Client: The target is an SRPBCC family protein from Pseudonocardiaceae, or possibly one domain of it. What is its binding site like?

Target sequence: MPQHSPDLRLQDGQVATVVGEFTWFWTDPSTWRPQRQRVEAGPVWAEVTATPVRLAMEPGDGTAPVSCTGPGTPYERSFGVHSPSPDCDVVYERPSAGPVSAQWSITWEVTWRGWTGGSPTGGVLPPMTSRAQTQLVIAEAQALRAQ

Starting minibinder, 74 residues: PEKLIELIKQWEASTDLHEKMRLAEEAEAELKKESGSLTDEENLAFAAKIIELKFENPLNYMVTPEGAEKYANN

The predicted pose of the binder on its target:
Amino acid sequence: MPQHSPDLRLQDGQVATVVGEFTWFWTDPSTWRPQRQRVEAGPVWAEVTATPVRLAMEPGDGTAPVSCTGPGTPYERSFGVHSPSPDCDVVYERPSAGPVSAQWSITWEVTWRGWTGGSPTGGVLPPMTSRAQTQLVIAEAQALRAQ
Amino acid sequence: PEKLIELIKQWEASTDLHEKMRLAEEAEAELKKESGSLTDEENLAFAAKIIELKFENPLNYMVTPEGAEKYANN
Repeated sequence: MPQHSPDLRLQDGQVATVVGEFTWFWTDPSTWRPQRQRVEAGPVWAEVTATPVRLAMEPGDGTAPVSCTGPGTPYERSFGVHSPSPDCDVVYERPSAGPVSAQWSITWEVTWRGWTGGSPTGGVLPPMTSRAQTQLVIAEAQALRAQ
Repeated sequence: PEKLIELIKQWEASTDLHEKMRLAEEAEAELKKESGSLTDEENLAFAAKIIELKFENPLNYMVTPEGAEKYANN
């Protein structure tokens, strides 16, 4: 699951980010690596490799999508509050009435190789996309402090 | 290869991620079992189809919370 900061929990259990803050997003390192699948049948085999090349976010409230060419940078307090991510962030400019559906995606370049029983084979396949979504409330900082 | 074709059809009809992943693994096992009775051309065609089935769902699964945890232990 791609992660984000701020990732506040509201009293009703909903997850929130903050209006006007840089919402950083990043993915787990175990996801951001070549993924392979291989099938063998008698003397033939095929192997597909998917390599991650783009991490993107659709904010869900009409804010423009953002994409980056890497896994993003996990937020740490040493970066300071109000700091932009070095690579992957989005800023929500308005609070939401309720949760919006934010969608993360990873684009994979796909190649394959195989053995026909007598010769090597292979090529490039169309890119593939993995998608995940979460329900995210876009909250104002003063509304959160009033709890 | 009626059973193999049936497994692929079940995969195509399913909308459940875990079921699709299970069916892809079953289809691979079935191809391995039947491979001695198929031509190299048939084996390669089925292998290519099954790798497509095995490929799509794990990429989507690993971005779920459950999948990320499982793949973190690789």

Consultant: The site is mostly beta strands, with adjoining loops and a little helix, and the binder meets it chiefly with its third helix. All structures and outcomes here are computed, not measured in a lab.

Client: With the start as the current lead, what does the binder swap P65R do?

Consultant: Predicted affinity is essentially unchanged. Proline in helix 4 rests against target M1, which arginine only grazes, and binder M62 loses target W108. Neither contact seems decisive.

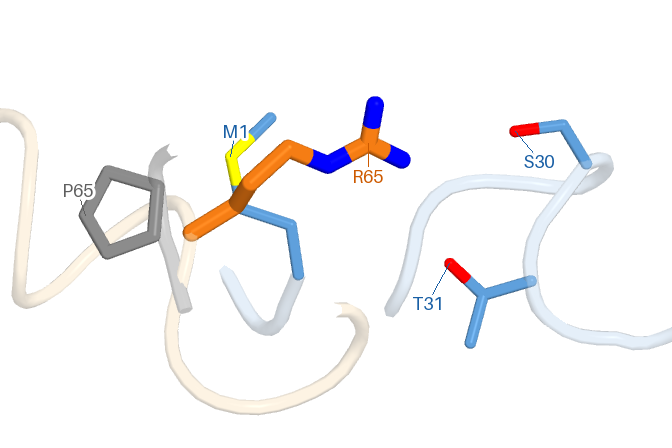
P65R near target M1, S30 and T31, with the old side chain gray, the new one orange and target residues blue. Dashes in these pictures mark polar contacts in a single prediction; only those that persist from model to model count as bonds in the text.

Client: What about S35F+P65L?

Consultant: The pair is expected to hurt badly. S35 in helix 2 lies against target A41, and P65 against target M1; afterwards the binder has no reliable placement. Phenylalanine may be too bulky, but neither swap is tested alone.

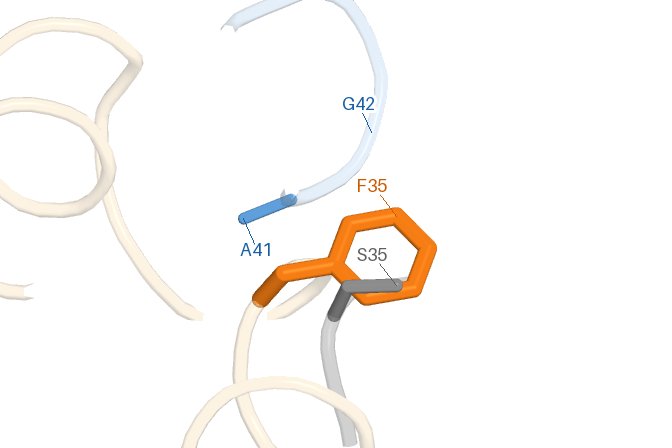
S35F beside target A41 and G42.

Client: And K54N+L59K, in helix 3?

Consultant: Predicted affinity decreases sharply. K54 meets target Q37, while L59 nestles among target Q35, A50, W108 and M128. The new complex is uncertain. Burying a charge in that largely oily patch could be costly, though shortening residue 54 may contribute.

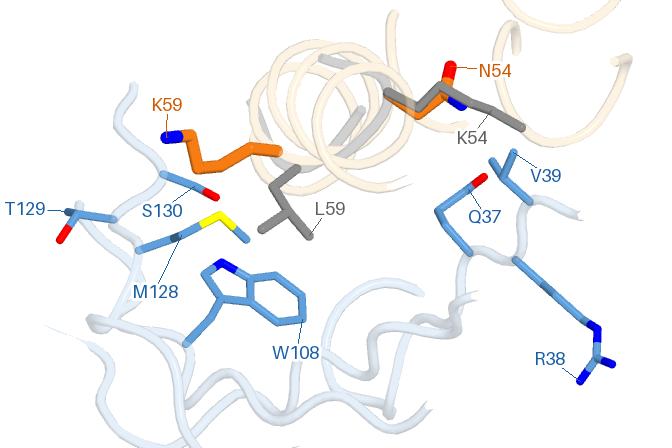
K54N+L59K with target Q37, W108 and M128.

Client: How does A47F fare?

Consultant: It underperforms severely in silico. The small alanine in helix 3 sits against target V39. With phenylalanine no dependable arrangement emerges, perhaps because the ring cannot fit between helix and strands.

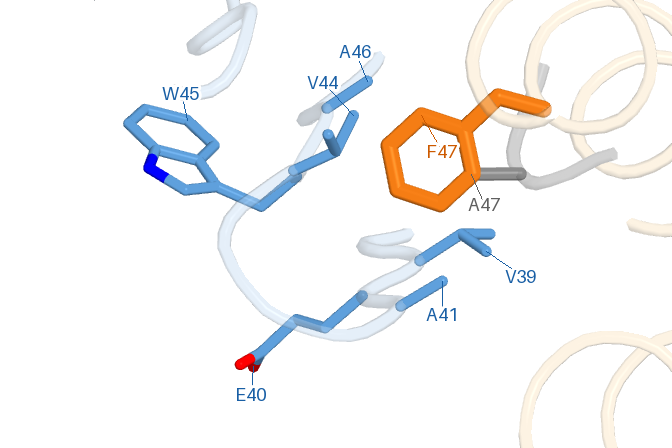
A47F facing target V39, A41 and V44.

Client: What happens with L44T?

Consultant: It is predicted to impair binding. Leucine in helix 3 covers target V44 and T116, which the shorter, more polar threonine hardly reaches. Binder A47 also loses target V39, and new contacts from binder N43 and K54 apparently do not compensate.

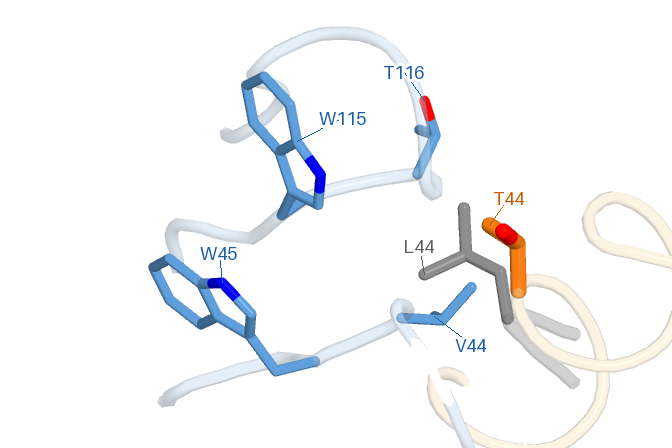
L44T next to target V44 and T116.

Client: And D40E?

Consultant: This swap is expected to hurt. Aspartate, early in helix 3, touches target P43 and V44, whereas glutamate leaves the docking unclear. The charge is the same, so the extra length may be responsible.

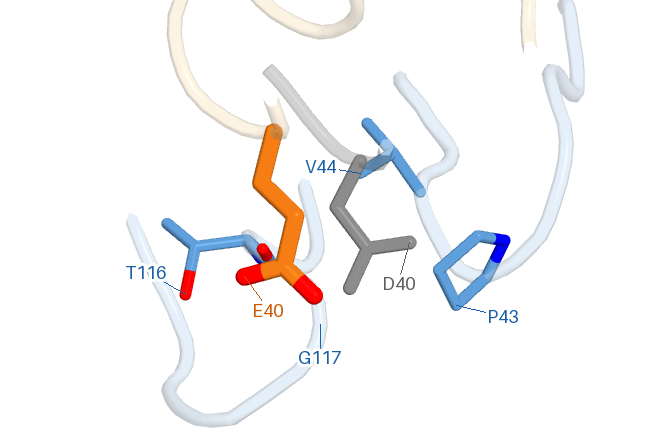
D40E by target P43 and V44.

Client: What does L31G do?

Consultant: Predicted affinity decreases steeply. Leucine in helix 2 leans on target A41, and the glycine design cannot be placed with confidence. Glycine removes a hydrophobic side chain and may also loosen the helix.

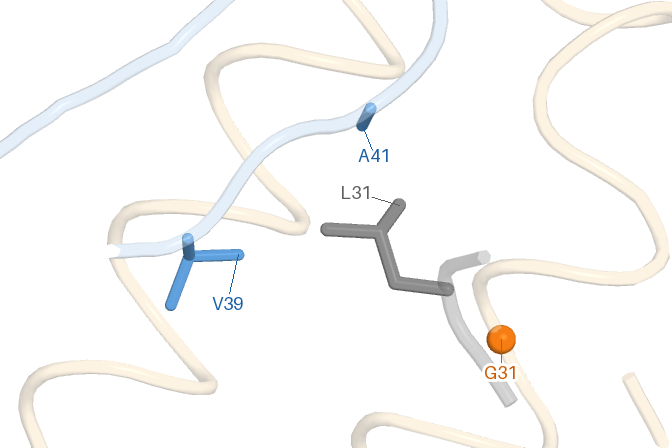
L31G opposite target V39 and A41.

Client: How about E28M, on the same helix?

Consultant: It is predicted to impair binding greatly. Glutamate lies against target V39, and methionine yields no trustworthy complex. That contact does not explain the loss, since methionine would ordinarily suit a valine neighbour.

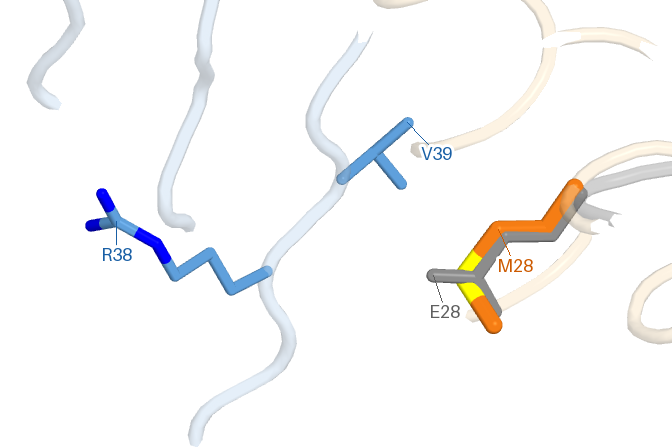
E28M alongside target R38 and V39.

Client: And N60A?

Consultant: The design performs about like the current lead in silico. Asparagine in helix 3 only skims target T129, S130 and R131, and alanine skims S130, suggesting a peripheral position.

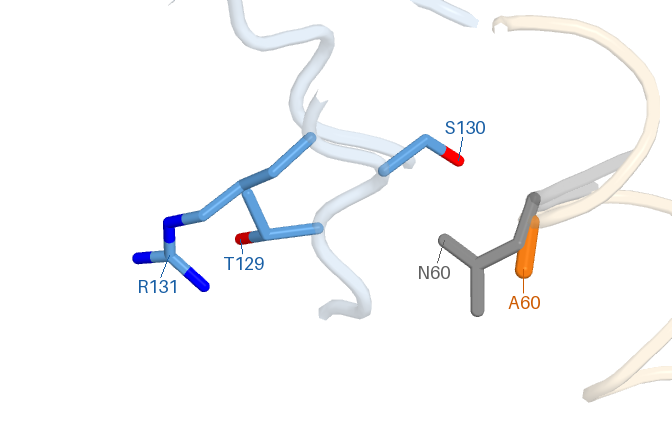
N60A near target T129, S130 and R131.

Client: How does K54S compare?

Consultant: It underperforms in silico. Lysine's long chain lies along target Q37, and with serine the binder's position becomes doubtful. Serine is probably too short to keep that contact. The start remains the current lead.

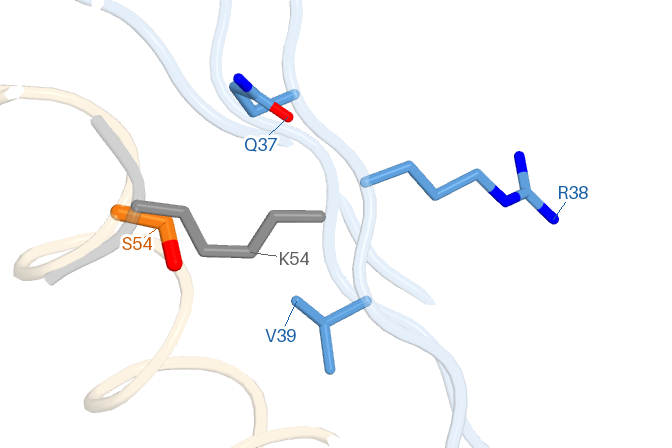
K54S near target Q37, R38 and V39.

Client: What comes of P58L?

Consultant: It is predicted to improve binding. Proline scarcely reaches target Q37, while leucine settles against it, although binder F55 loses target M128 and binder L59 loses target Q35. Replacing proline may also relax the backbone of helix 3. This design becomes the current lead.

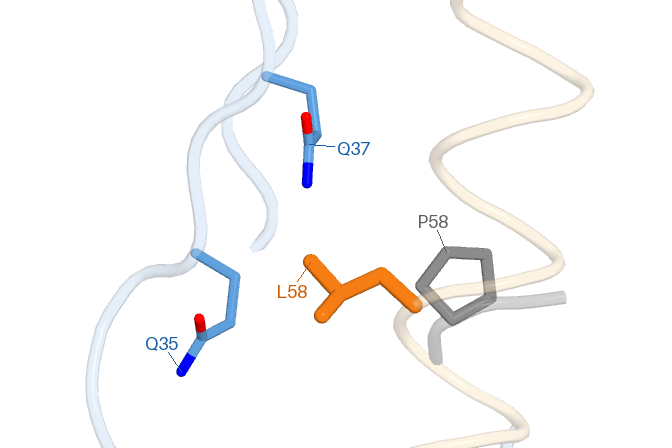
P58L beside target Q35 and Q37.

Client: On that background, what about I51K?

Consultant: It is expected to hurt considerably. Isoleucine, midway along helix 3, lies across target Q37, R38, V39, E47 and V48. Lysine leaves the binding mode unresolved, plausibly because a long, charged chain fits poorly against the valines.

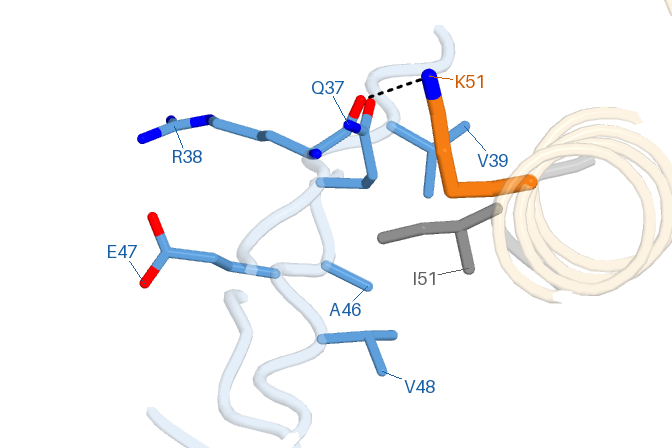
I51K over target Q37, V39 and V48.

Client: And D40N+I51A?

Consultant: Predicted affinity increases greatly, and both swaps join the current lead. Asparagine keeps aspartate's contact with target V44 without the charge. Alanine retains only target V39, but binder I50, K54 and F55 gain target V39, Q37 and V110 respectively, with F55 leaving target Q35 and R36. A smaller residue 51 may let the helix seat better, though either swap could drive the gain.

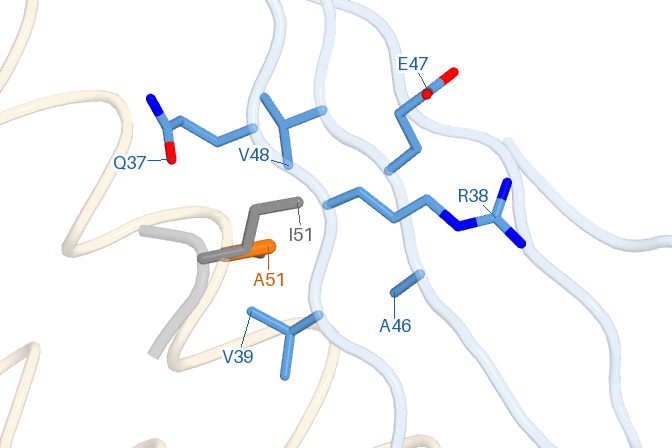
I51A over target Q37, V39 and V48.

Client: What does N40M+A72V do?

Consultant: Together they are predicted to impair binding. Where asparagine meets only target V44, methionine adds target P43 and G117. In helix 4, alanine brushes target D28 and S30, and valine presses against D28. The added contacts do not explain the decline. As with D40E, residue 40 may be too long, but an oily valine beside a charged aspartate could also be unfavorable.

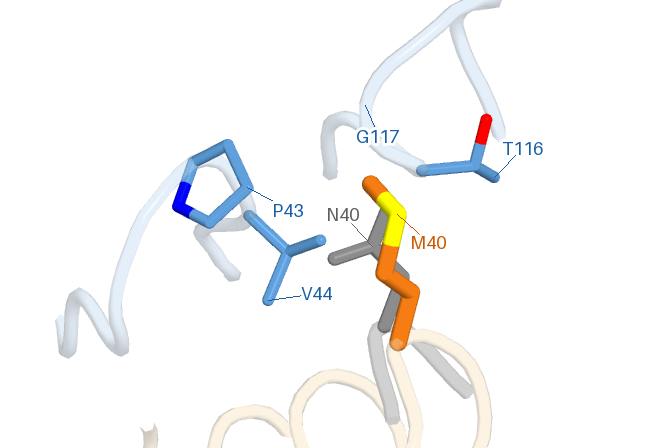
N40M by target P43, V44 and G117.

Client: How about F55I?

Consultant: It outperforms the current lead in silico and takes its place. Phenylalanine in helix 3 touches target Q37, V48, A50, V110 and M128. Isoleucine gives up V110, keeps the rest and adds target Q35 and R36, while binder A51 now reaches target V48. A more compact hydrophobic side chain may fit more closely against the strands.

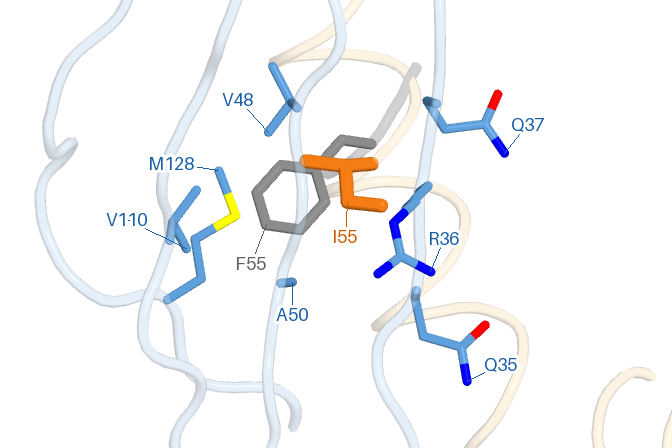
F55I among target Q35, R36, Q37, V48, A50 and M128.

Client: And A47I+L59W?

Consultant: Predicted affinity decreases sharply. Alanine meets only target V39, whereas isoleucine also reaches target E40, A41, V44, W45 and A46. Tryptophan occupies leucine's patch, trading target Q35 for V110. Meanwhile binder L44 loses target V44, and binder I55 loses target M128. The added bulk may prop the helix away from the strands, in keeping with A47F, though either swap could be responsible.

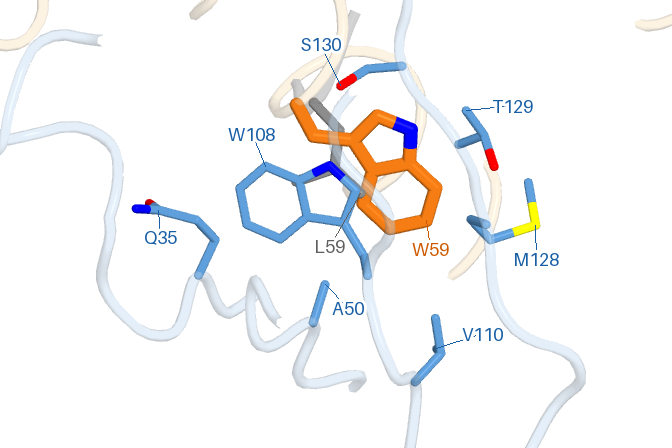
L59W facing target A50, W108, V110 and M128.

Client: What happens with E52Y+L59I?

Consultant: The pair is expected to make little difference, and neither swap is kept. Glutamate in helix 3 touches target L125; tyrosine adds target V48, V110, P126 and M128, with a hydrogen bond to the P126 backbone. Isoleucine keeps target W108 and M128 and gains S130, but loses Q35 and A50. A gain and a loss may cancel, or both swaps may be neutral.

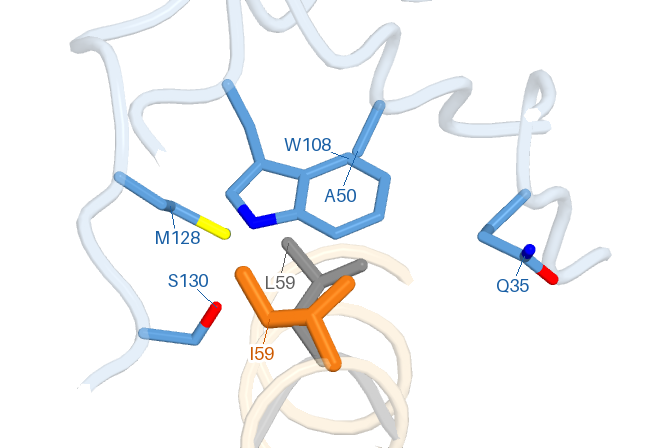
L59I beside target W108, M128 and S130.

Client: And L44Y?

Consultant: Predicted affinity holds about steady, so the current lead stays. Leucine covers target V44, W112 and T116. Tyrosine leaves T116 and spreads onto target W45, A46, G114, W115 and T121, but binder A48 loses target W112 and binder A51 loses target V48. There seems to be room for a ring here, without a net benefit.

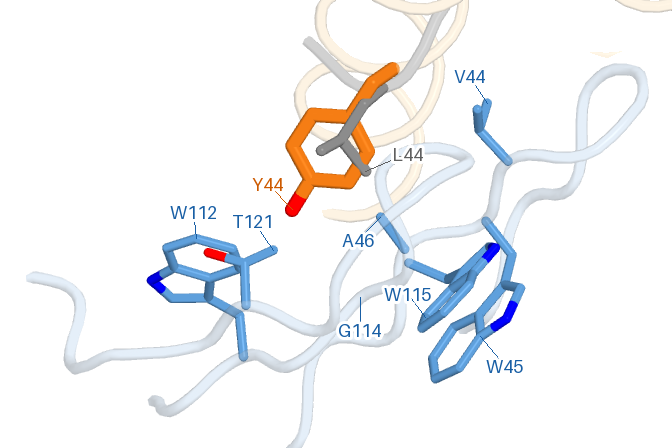
L44Y among target V44, W45, W112 and W115.

Client: Which design is best overall?

Consultant: The one carrying D40N+I51A+F55I+P58L. It far outperforms the start in silico, and its interface is confidently predicted.

Best sequence: PEKLIELIKQWEASTDLHEKMRLAEEAEAELKKESGSLTNEENLAFAAKIAELKIENLLNYMVTPEGAEKYANN

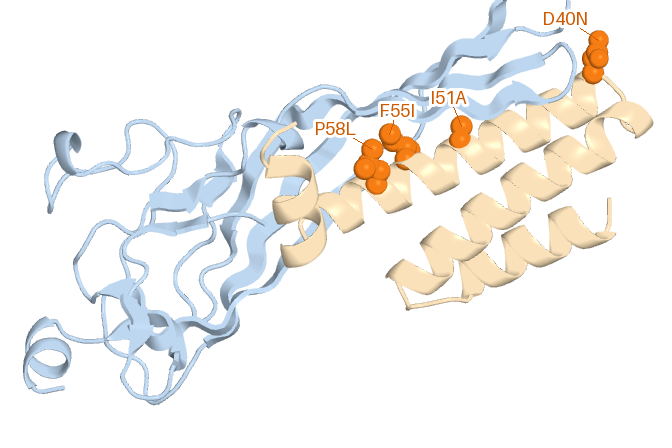
The whole final complex, with the target pale blue, the binder pale orange and the side chains that differ from the start as orange spheres.

Client: So what does this target want from a binder?

Consultant: The predictions favor helix 3 lying along the strands with a mostly hydrophobic face of well-matched sizes. That means alanine at binder positions 47 and 51, opposite target V39, although A51 is only assessed together with N40. Medium hydrophobic residues suit the neighbouring patches: binder L44 over target V44 and W112, binder I55 over target V48 and A50, and binder L59 against target W108 and M128. Tyrosine is tolerated at 44.

Around that core, they favor a short polar residue at 40, lysine at 54 and leucine rather than proline at 58, with E28 and L31 retained in helix 2. Positions 60 and 65 look more permissive. They disfavor lysine at 51, a ring at 47, a longer chain at 40 and smaller residues at 31, 44 or 54. Bulk at 35 and charge or bulk at 59 are also suspect, though seen only in paired swaps. More contacts alone do not reliably raise predicted affinity; the fit of the whole helix appears to matter more.